# An antibody Fv against a cold-shock protein

The target was a cold-shock protein from Phycisphaerae bacterium, or possibly one domain of it. The site covered an aromatic-rich face of its strands and the neighboring polar loops.

Target sequence: MPLGTITRFFKKQGYGYITPDGNDGDYVVVLDEVVSDRLVEFGEGVRVQFEEGDDAMGLRASNVVVLEMPETGLLP

Starting Fv: VH: QVQLVQSGAEVKKPGASVKVSCKASGYMAGIFIYHWVRQAPGQGLEYMGWIVPFLDKINYAQKFQGRVTMTRDTSISTVYMEVRRLRSDDTAVYYCATEMTYAIVWGQGTLVTVSS VL: DIVMTQSPSSLSASVGDRVTITCRASQNIGNDLHWYQHEPGKAPKLLIYAANKLQGGVTSRFSGSGSGTDFTLTISTLQPEDFATYYCLQDYDEVNTFGGGTKVDIK

Backbone model:
Amino acid sequence: MPLGTITRFFKKQGYGYITPDGNDGDYVVVLDEVVSDRLVEFGEGVRVQFEEGDDAMGLRASNVVVLEMPETGLLP
Amino acid sequence: QVQLVQSGAEVKKPGASVKVSCKASGYMAGIFIYHWVRQAPGQGLEYMGWIVPFLDKINYAQKFQGRVTMTRDTSISTVYMEVRRLRSDDTAVYYCATEMTYAIVWGQGTLVTVSS
Amino acid sequence: DIVMTQSPSSLSASVGDRVTITCRASQNIGNDLHWYQHEPGKAPKLLIYAANKLQGGVTSRFSGSGSGTDFTLTISTLQPEDFATYYCLQDYDEVNTFGGGTKVDIK
Repeated sequence: MPLGTITRFFKKQGYGYITPDGNDGDYVVVLDEVVSDRLVEFGEGVRVQFEEGDDAMGLRASNVVVLEMPETGLLP
Repeated sequence: QVQLVQSGAEVKKPGASVKVSCKASGYMAGIFIYHWVRQAPGQGLEYMGWIVPFLDKINYAQKFQGRVTMTRDTSISTVYMEVRRLRSDDTAVYYCATEMTYAIVWGQGTLVTVSS
Repeated sequence: DIVMTQSPSSLSASVGDRVTITCRASQNIGNDLHWYQHEPGKAPKLLIYAANKLQGGVTSRFSGSGSGTDFTLTISTLQPEDFATYYCLQDYDEVNTFGGGTKVDIK
């Protein structure tokens, strides 16, 4: 499962984009596909692990898990 | 990349309706948020509302509640904006725009002229 | 809707001048404010997002500052291509709102 960073998140609309490490292209993430605890901060700069998907509309992320950083938190 | 192509200019009478289309093409077309913005002659930019076709979410600026309807046809990656009960002060260039990770893409604009 | 009060509504300046444009929100909007440049016949162009972040591909002559209710766009050294109208846009509440715009005329 690839790693990536939330590069844009539209809080009002409940969706955003993940940019994968080392790859071109962005994945769409919807809030309902985030499996992490709701108390975990979610937004731009957050590191995630996710399942790759592909459909007629483009690249989709599923089972998105927020990664905990032991020494530095991702700042918004 | 993503391109937005809007329908052509329209001339309408007061009291009529106009429906402007905005077709997206390219990478991830049809998933993004779409914004509608207009500019009347000699006026500033005016925000009308947004639609997220994939999520079936829509929101209108208060001024346009009840007169504007936004719809979509995901099979052809197209969103629509309709203004009903047109008045002369609805004469404007209407823009759709979509937001991506690093960029905003705008349609070419659609001139709607409301005259008797 | 949140009201954005932009000033001045117009100004005239010479090439090389420092130009300052302000925008005031009717309530605290944090840093959810963006600045656009708009030339007649073209689509609007994003210059600054999140109050002070320069959009990729935009010249560093543009900078933004402020938070909460008071925001400033600065053009450090006005160039002939900066003749345009500038708008702030709030992105805080459910729908966005533009300021009234500032037309910059170059003498």

All structures and binding effects here were computed, not measured. Numbering runs sequentially along each chain, with binder residues marked VH or VL. Each round changed the best design so far, called the template.

## Around the target's Arg8–Tyr15 stretch

The VH Lys57→Gln variant was predicted to bind about as well as the template. Both residues hydrogen-bonded to the backbone of target Gln13, so this CDR-H2 contact apparently needed no positive charge. The template kept lysine.

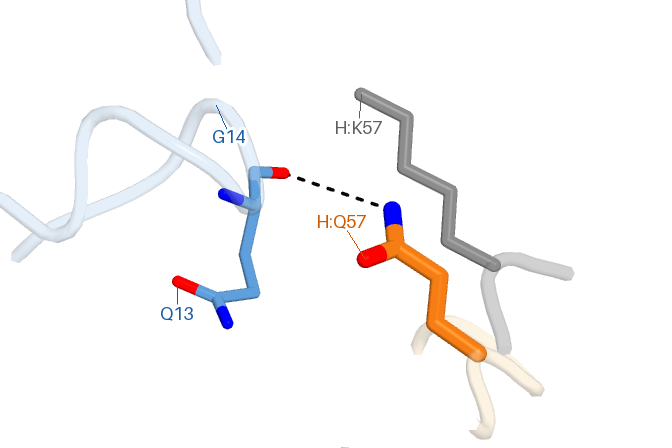
VH Lys57→Gln near target Gln13 and Gly14, with the old side chain gray, the new one orange and target residues blue. Here and below, any dashes link polar atoms that lie close in one sampled model; the discussion ignores those that don't recur across predictions.

Following VH Glu99→Arg, predicted binding was far worse. This CDR-H3 glutamate had formed a salt bridge with target Arg8 and rested against target Phe10. The variant gave no reliable pose, plausibly because attraction to Arg8 had become repulsion.

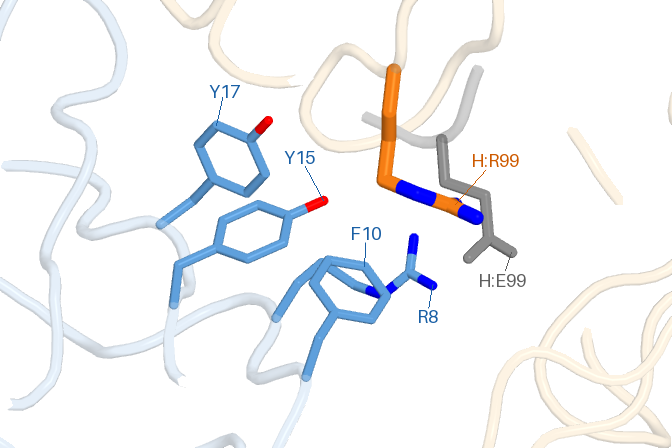
VH Glu99→Arg with target Arg8, Phe10, Tyr15 and Tyr17.

If tested, VH Val52→Tyr was expected to come out far behind the template. The CDR-H2 valine had nestled against target Gln13 and Tyr15. A large ring probably did not fit there, though no dependable model emerged to show it.

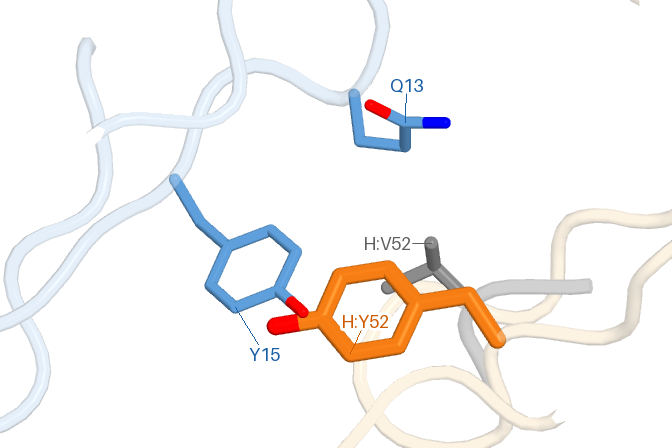
VH Val52→Tyr beside target Gln13 and Tyr15.

Predicted binding after VH Ile31→Gly deteriorated sharply. The CDR-H1 isoleucine had touched target Val28 and Met57, and the variant could not be placed with confidence. Glycine likely gave up that hydrophobic contact and may also have loosened the loop.

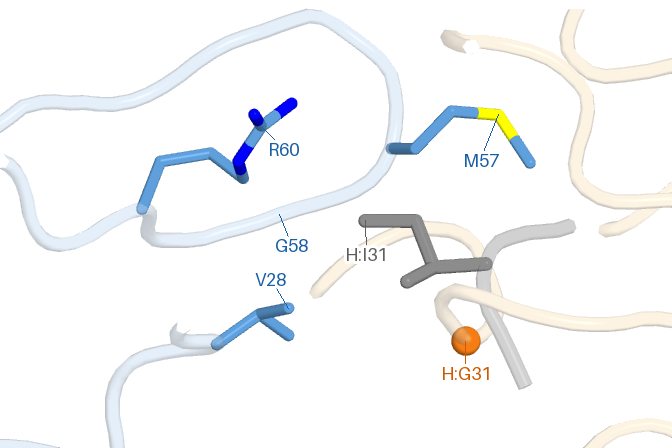
VH Ile31→Gly with target Val28, Met57, Gly58 and Arg60.

Honestly, the VL Asp91→Tyr mutant looked like a big step backward in the predictions. The CDR-L3 aspartate had made a salt bridge with target Lys12, which a bulky, neutral tyrosine could not replace. That was the likely cause, although the new pose was uncertain.

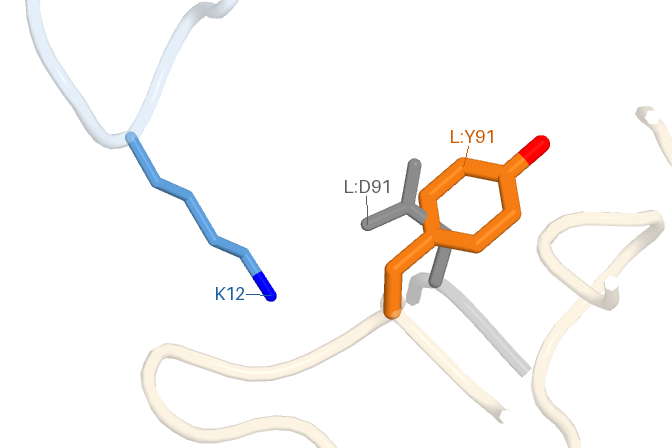
VL Asp91→Tyr beside target Lys12.

## The CDR-H2 tip and the CDR-H3 base

The VH Phe54→Val variant was a weaker predicted binder than the template. Phenylalanine had lain against target Met57 and Arg60, whereas valine made only a backbone hydrogen bond to Arg60. That apparently did not make up for the ring's broad contact.

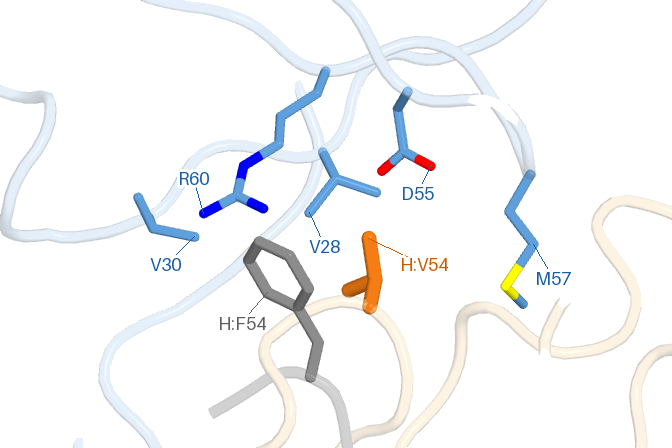
VH Phe54→Val with target Val28, Val30, Met57 and Arg60.

Following VH Leu55→Thr, the target was predicted to be bound less well. Leucine had covered target Tyr15 and Val30, and the variant yielded no trustworthy pose. A shorter, more polar side chain presumably suited this greasy patch poorly.

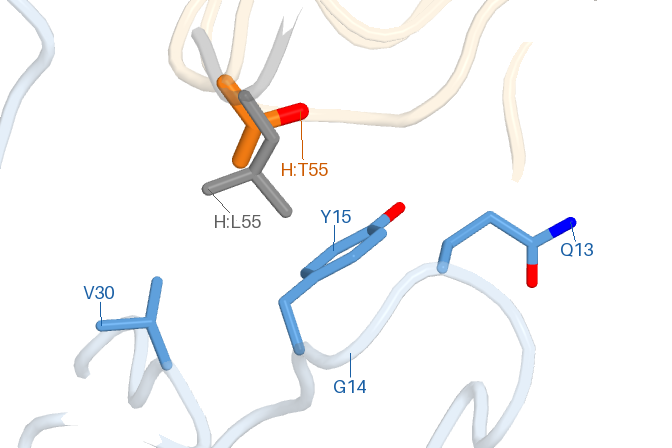
VH Leu55→Thr near target Gln13, Tyr15 and Val30.

VH Glu99→Tyr was expected to land behind the template if tested. Its binding mode was unresolved, but tyrosine could not retain the salt bridge to target Arg8. The setback was milder than with arginine, consistent with losing an attraction without adding a repulsion.

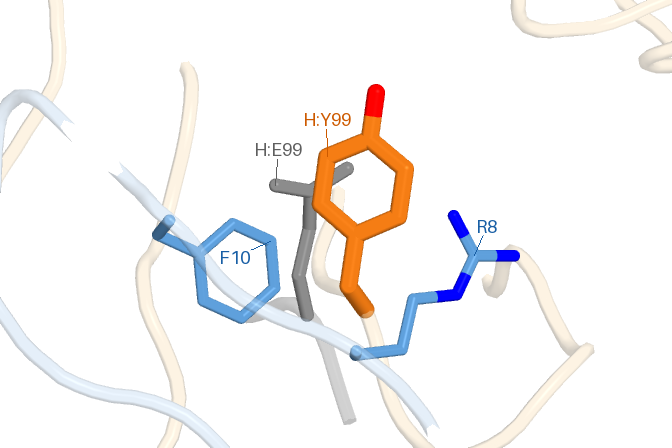
VH Glu99→Tyr beside target Arg8 and Phe10.

## CDR-H1 near target Tyr17 and Asp26

Computed binding after VH Phe32→Ala improved, and this became the template. Both residues only grazed target Tyr15 and Tyr17, so the benefit seemed indirect, perhaps from letting the loop resettle. VH Tyr27 gained a hydrogen bond to target Asp26, VH Met28 reached the same residue, and VL Asp91 added a backbone hydrogen bond to target Lys12. VH Ile33 lost its packing against target Tyr15.

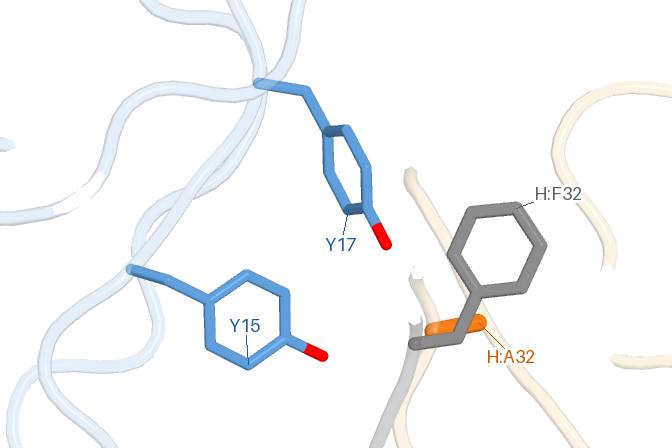
VH Phe32→Ala near target Tyr15 and Tyr17.

The VH Met28→Tyr mutant honestly looked like a wash in the modelling, so methionine stayed. It had contacted target Tyr17 and Asp26; tyrosine kept the Asp26 contact and hydrogen-bonded to that residue's backbone. Among other shifts, VH Tyr27 lost its hydrogen bonds to Asp26 while reaching target Leu59, so gains and losses may have cancelled.

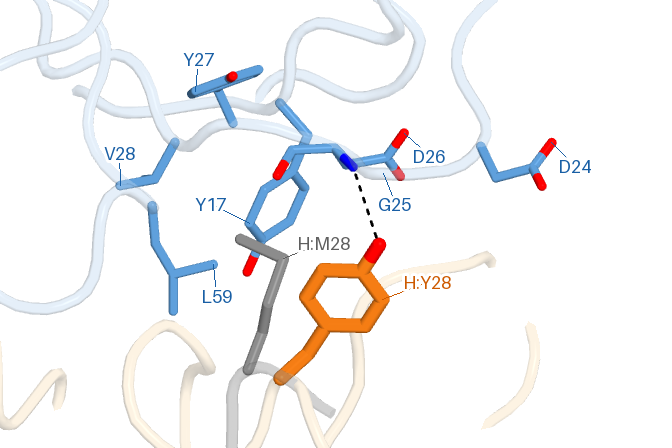
VH Met28→Tyr with target Tyr17, Asp26, Val28 and Leu59.

## Across the three VH loops

The VH Tyr102→Phe variant was no different from the template in predicted binding and was not kept. The CDR-H3 tyrosine had leaned on target Arg8 and hydrogen-bonded to target Glu44, while phenylalanine touched target Thr7 instead. The hydroxyl seemed dispensable.

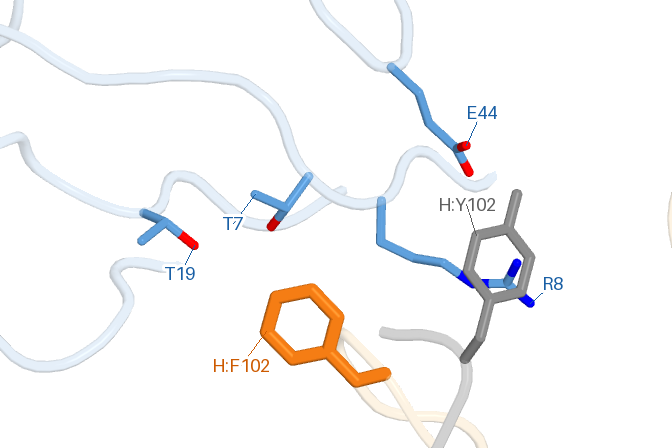
VH Tyr102→Phe with target Thr7, Arg8 and Glu44.

Following VH Trp50→Ser, modelled binding was far worse. The CDR-H2 tryptophan had pressed against target Gln13, which serine hardly reached. Despite new contacts elsewhere, VH Val52 lost target Gln13, VH Leu55 lost target Val30, and VH Ile33 lost its backbone hydrogen bond to target Tyr15. The large ring probably helped position its neighbors too.

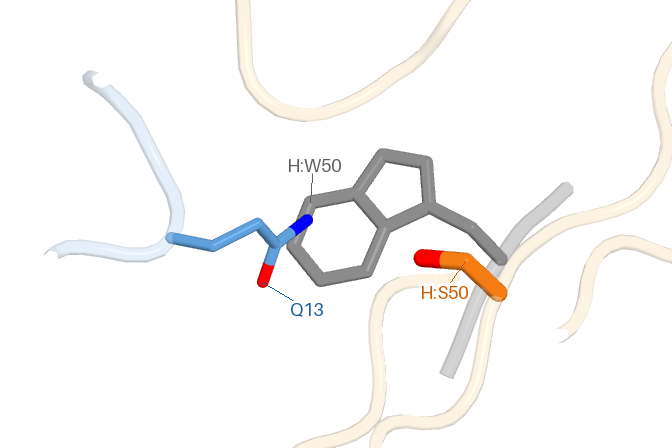
VH Trp50→Ser beside target Gln13.

If tested, VH Thr101→Trp was expected to come out ahead, and it became the template. The CDR-H3 threonine had by then touched only target Thr7. Tryptophan spread across target Thr7, Arg8, Tyr17 and Asp26, hydrogen-bonding to Thr7 and, through the backbone, to Arg8. A broad ring with its own hydrogen-bond donor seemed well matched to this mixed aromatic and polar surface.

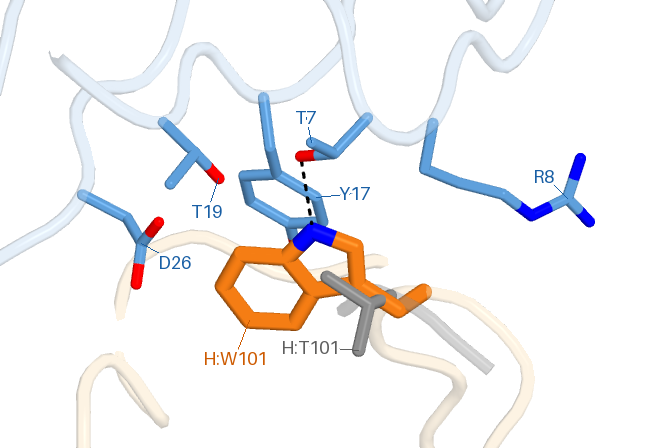
VH Thr101→Trp with target Thr7, Arg8, Tyr17 and Asp26.

Predicted binding after VH Ile33→Val remained comparable, and isoleucine stayed. Valine preserved the contact with target Gln13 and the backbone hydrogen bond to target Tyr15, and also nudged up against Tyr15. Either branched side chain apparently served at this CDR-H1 position.

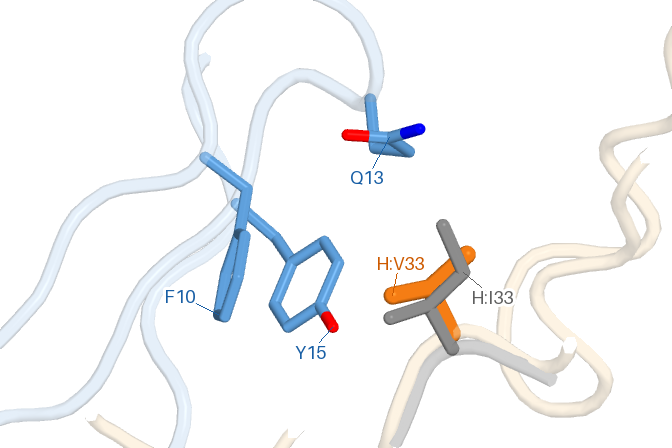
VH Ile33→Val with target Phe10, Gln13 and Tyr15.

Honestly, the VH Trp101→Val mutant looked like a step backward in predicted binding, so tryptophan remained. Valine still touched target Tyr17 and Asp26 but gave up Thr7 and Arg8. VH Tyr102 also lost target Arg8 and Glu44, and new hydrogen bonds nearby apparently did not compensate. Like threonine, valine seemed too small to span this surface.

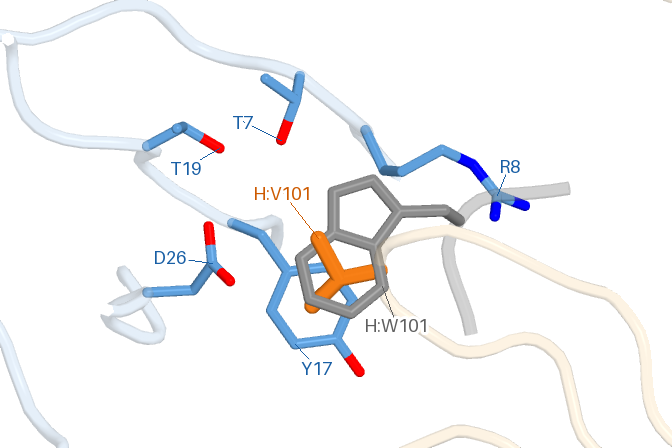
VH Trp101→Val with target Thr7, Arg8, Tyr17 and Asp26.

The VH Ile31→Tyr variant was a stronger predicted binder than the template and was kept. Tyrosine retained isoleucine's backbone hydrogen bond to target Tyr17 and its contacts with target Val28 and Met57. It traded target Leu59 for Asp55, Gly58 and Arg60, and hydrogen-bonded to Asp55. VH Met28 meanwhile shifted from target Asp26 to target Tyr27 and Val28. Together with the glycine result, this suggested that the position rewarded a long side chain, here with a polar tip.

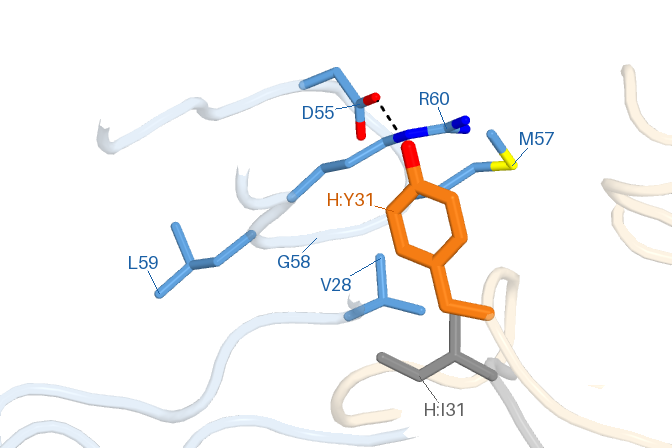
VH Ile31→Tyr with target Val28, Asp55, Met57, Gly58 and Arg60.

## What this target wants from a binder

The best design carried VH Ile31→Tyr + Phe32→Ala + Thr101→Trp. It was predicted to bind far better than the starting Fv, with a confidently modelled interface.

Final Fv: VH: QVQLVQSGAEVKKPGASVKVSCKASGYMAGYAIYHWVRQAPGQGLEYMGWIVPFLDKINYAQKFQGRVTMTRDTSISTVYMEVRRLRSDDTAVYYCATEMWYAIVWGQGTLVTVSS VL: DIVMTQSPSSLSASVGDRVTITCRASQNIGNDLHWYQHEPGKAPKLLIYAANKLQGGVTSRFSGSGSGTDFTLTISTLQPEDFATYYCLQDYDEVNTFGGGTKVDIK

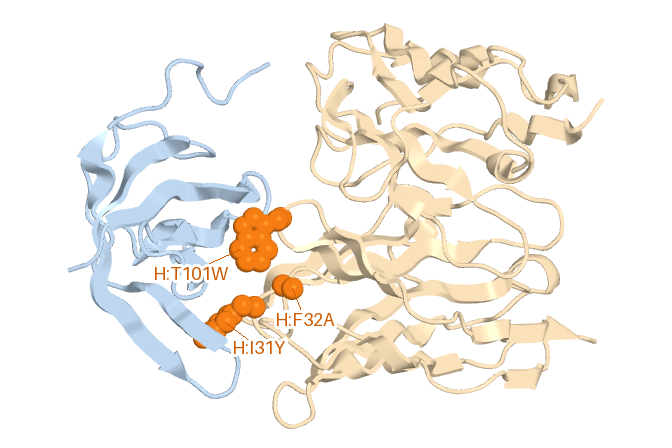
The whole final complex, with the target pale blue, the binder pale orange and side chains that differ from the start as orange spheres.

The predictions favored acidic residues at VH 99 and VL 91, facing target Arg8 and Lys12. They favored large aromatics with room to spread: VH Tyr31 between target Val28 and Asp55, VH Trp101 across target Thr7, Arg8 and Tyr17, and VH Trp50 against target Gln13. Around target Tyr15, they preferred a compact valine at VH 52, phenylalanine at VH 54 and leucine at VH 55, with a small residue at VH 32. VH 28, 33, 57 and 102 tolerated the alternatives tried.

The changes to avoid, on these predictions, were removing or reversing either negative charge, putting a bulky ring at VH 52, and shrinking the side chains at VH 31, 50, 54, 55 or 101.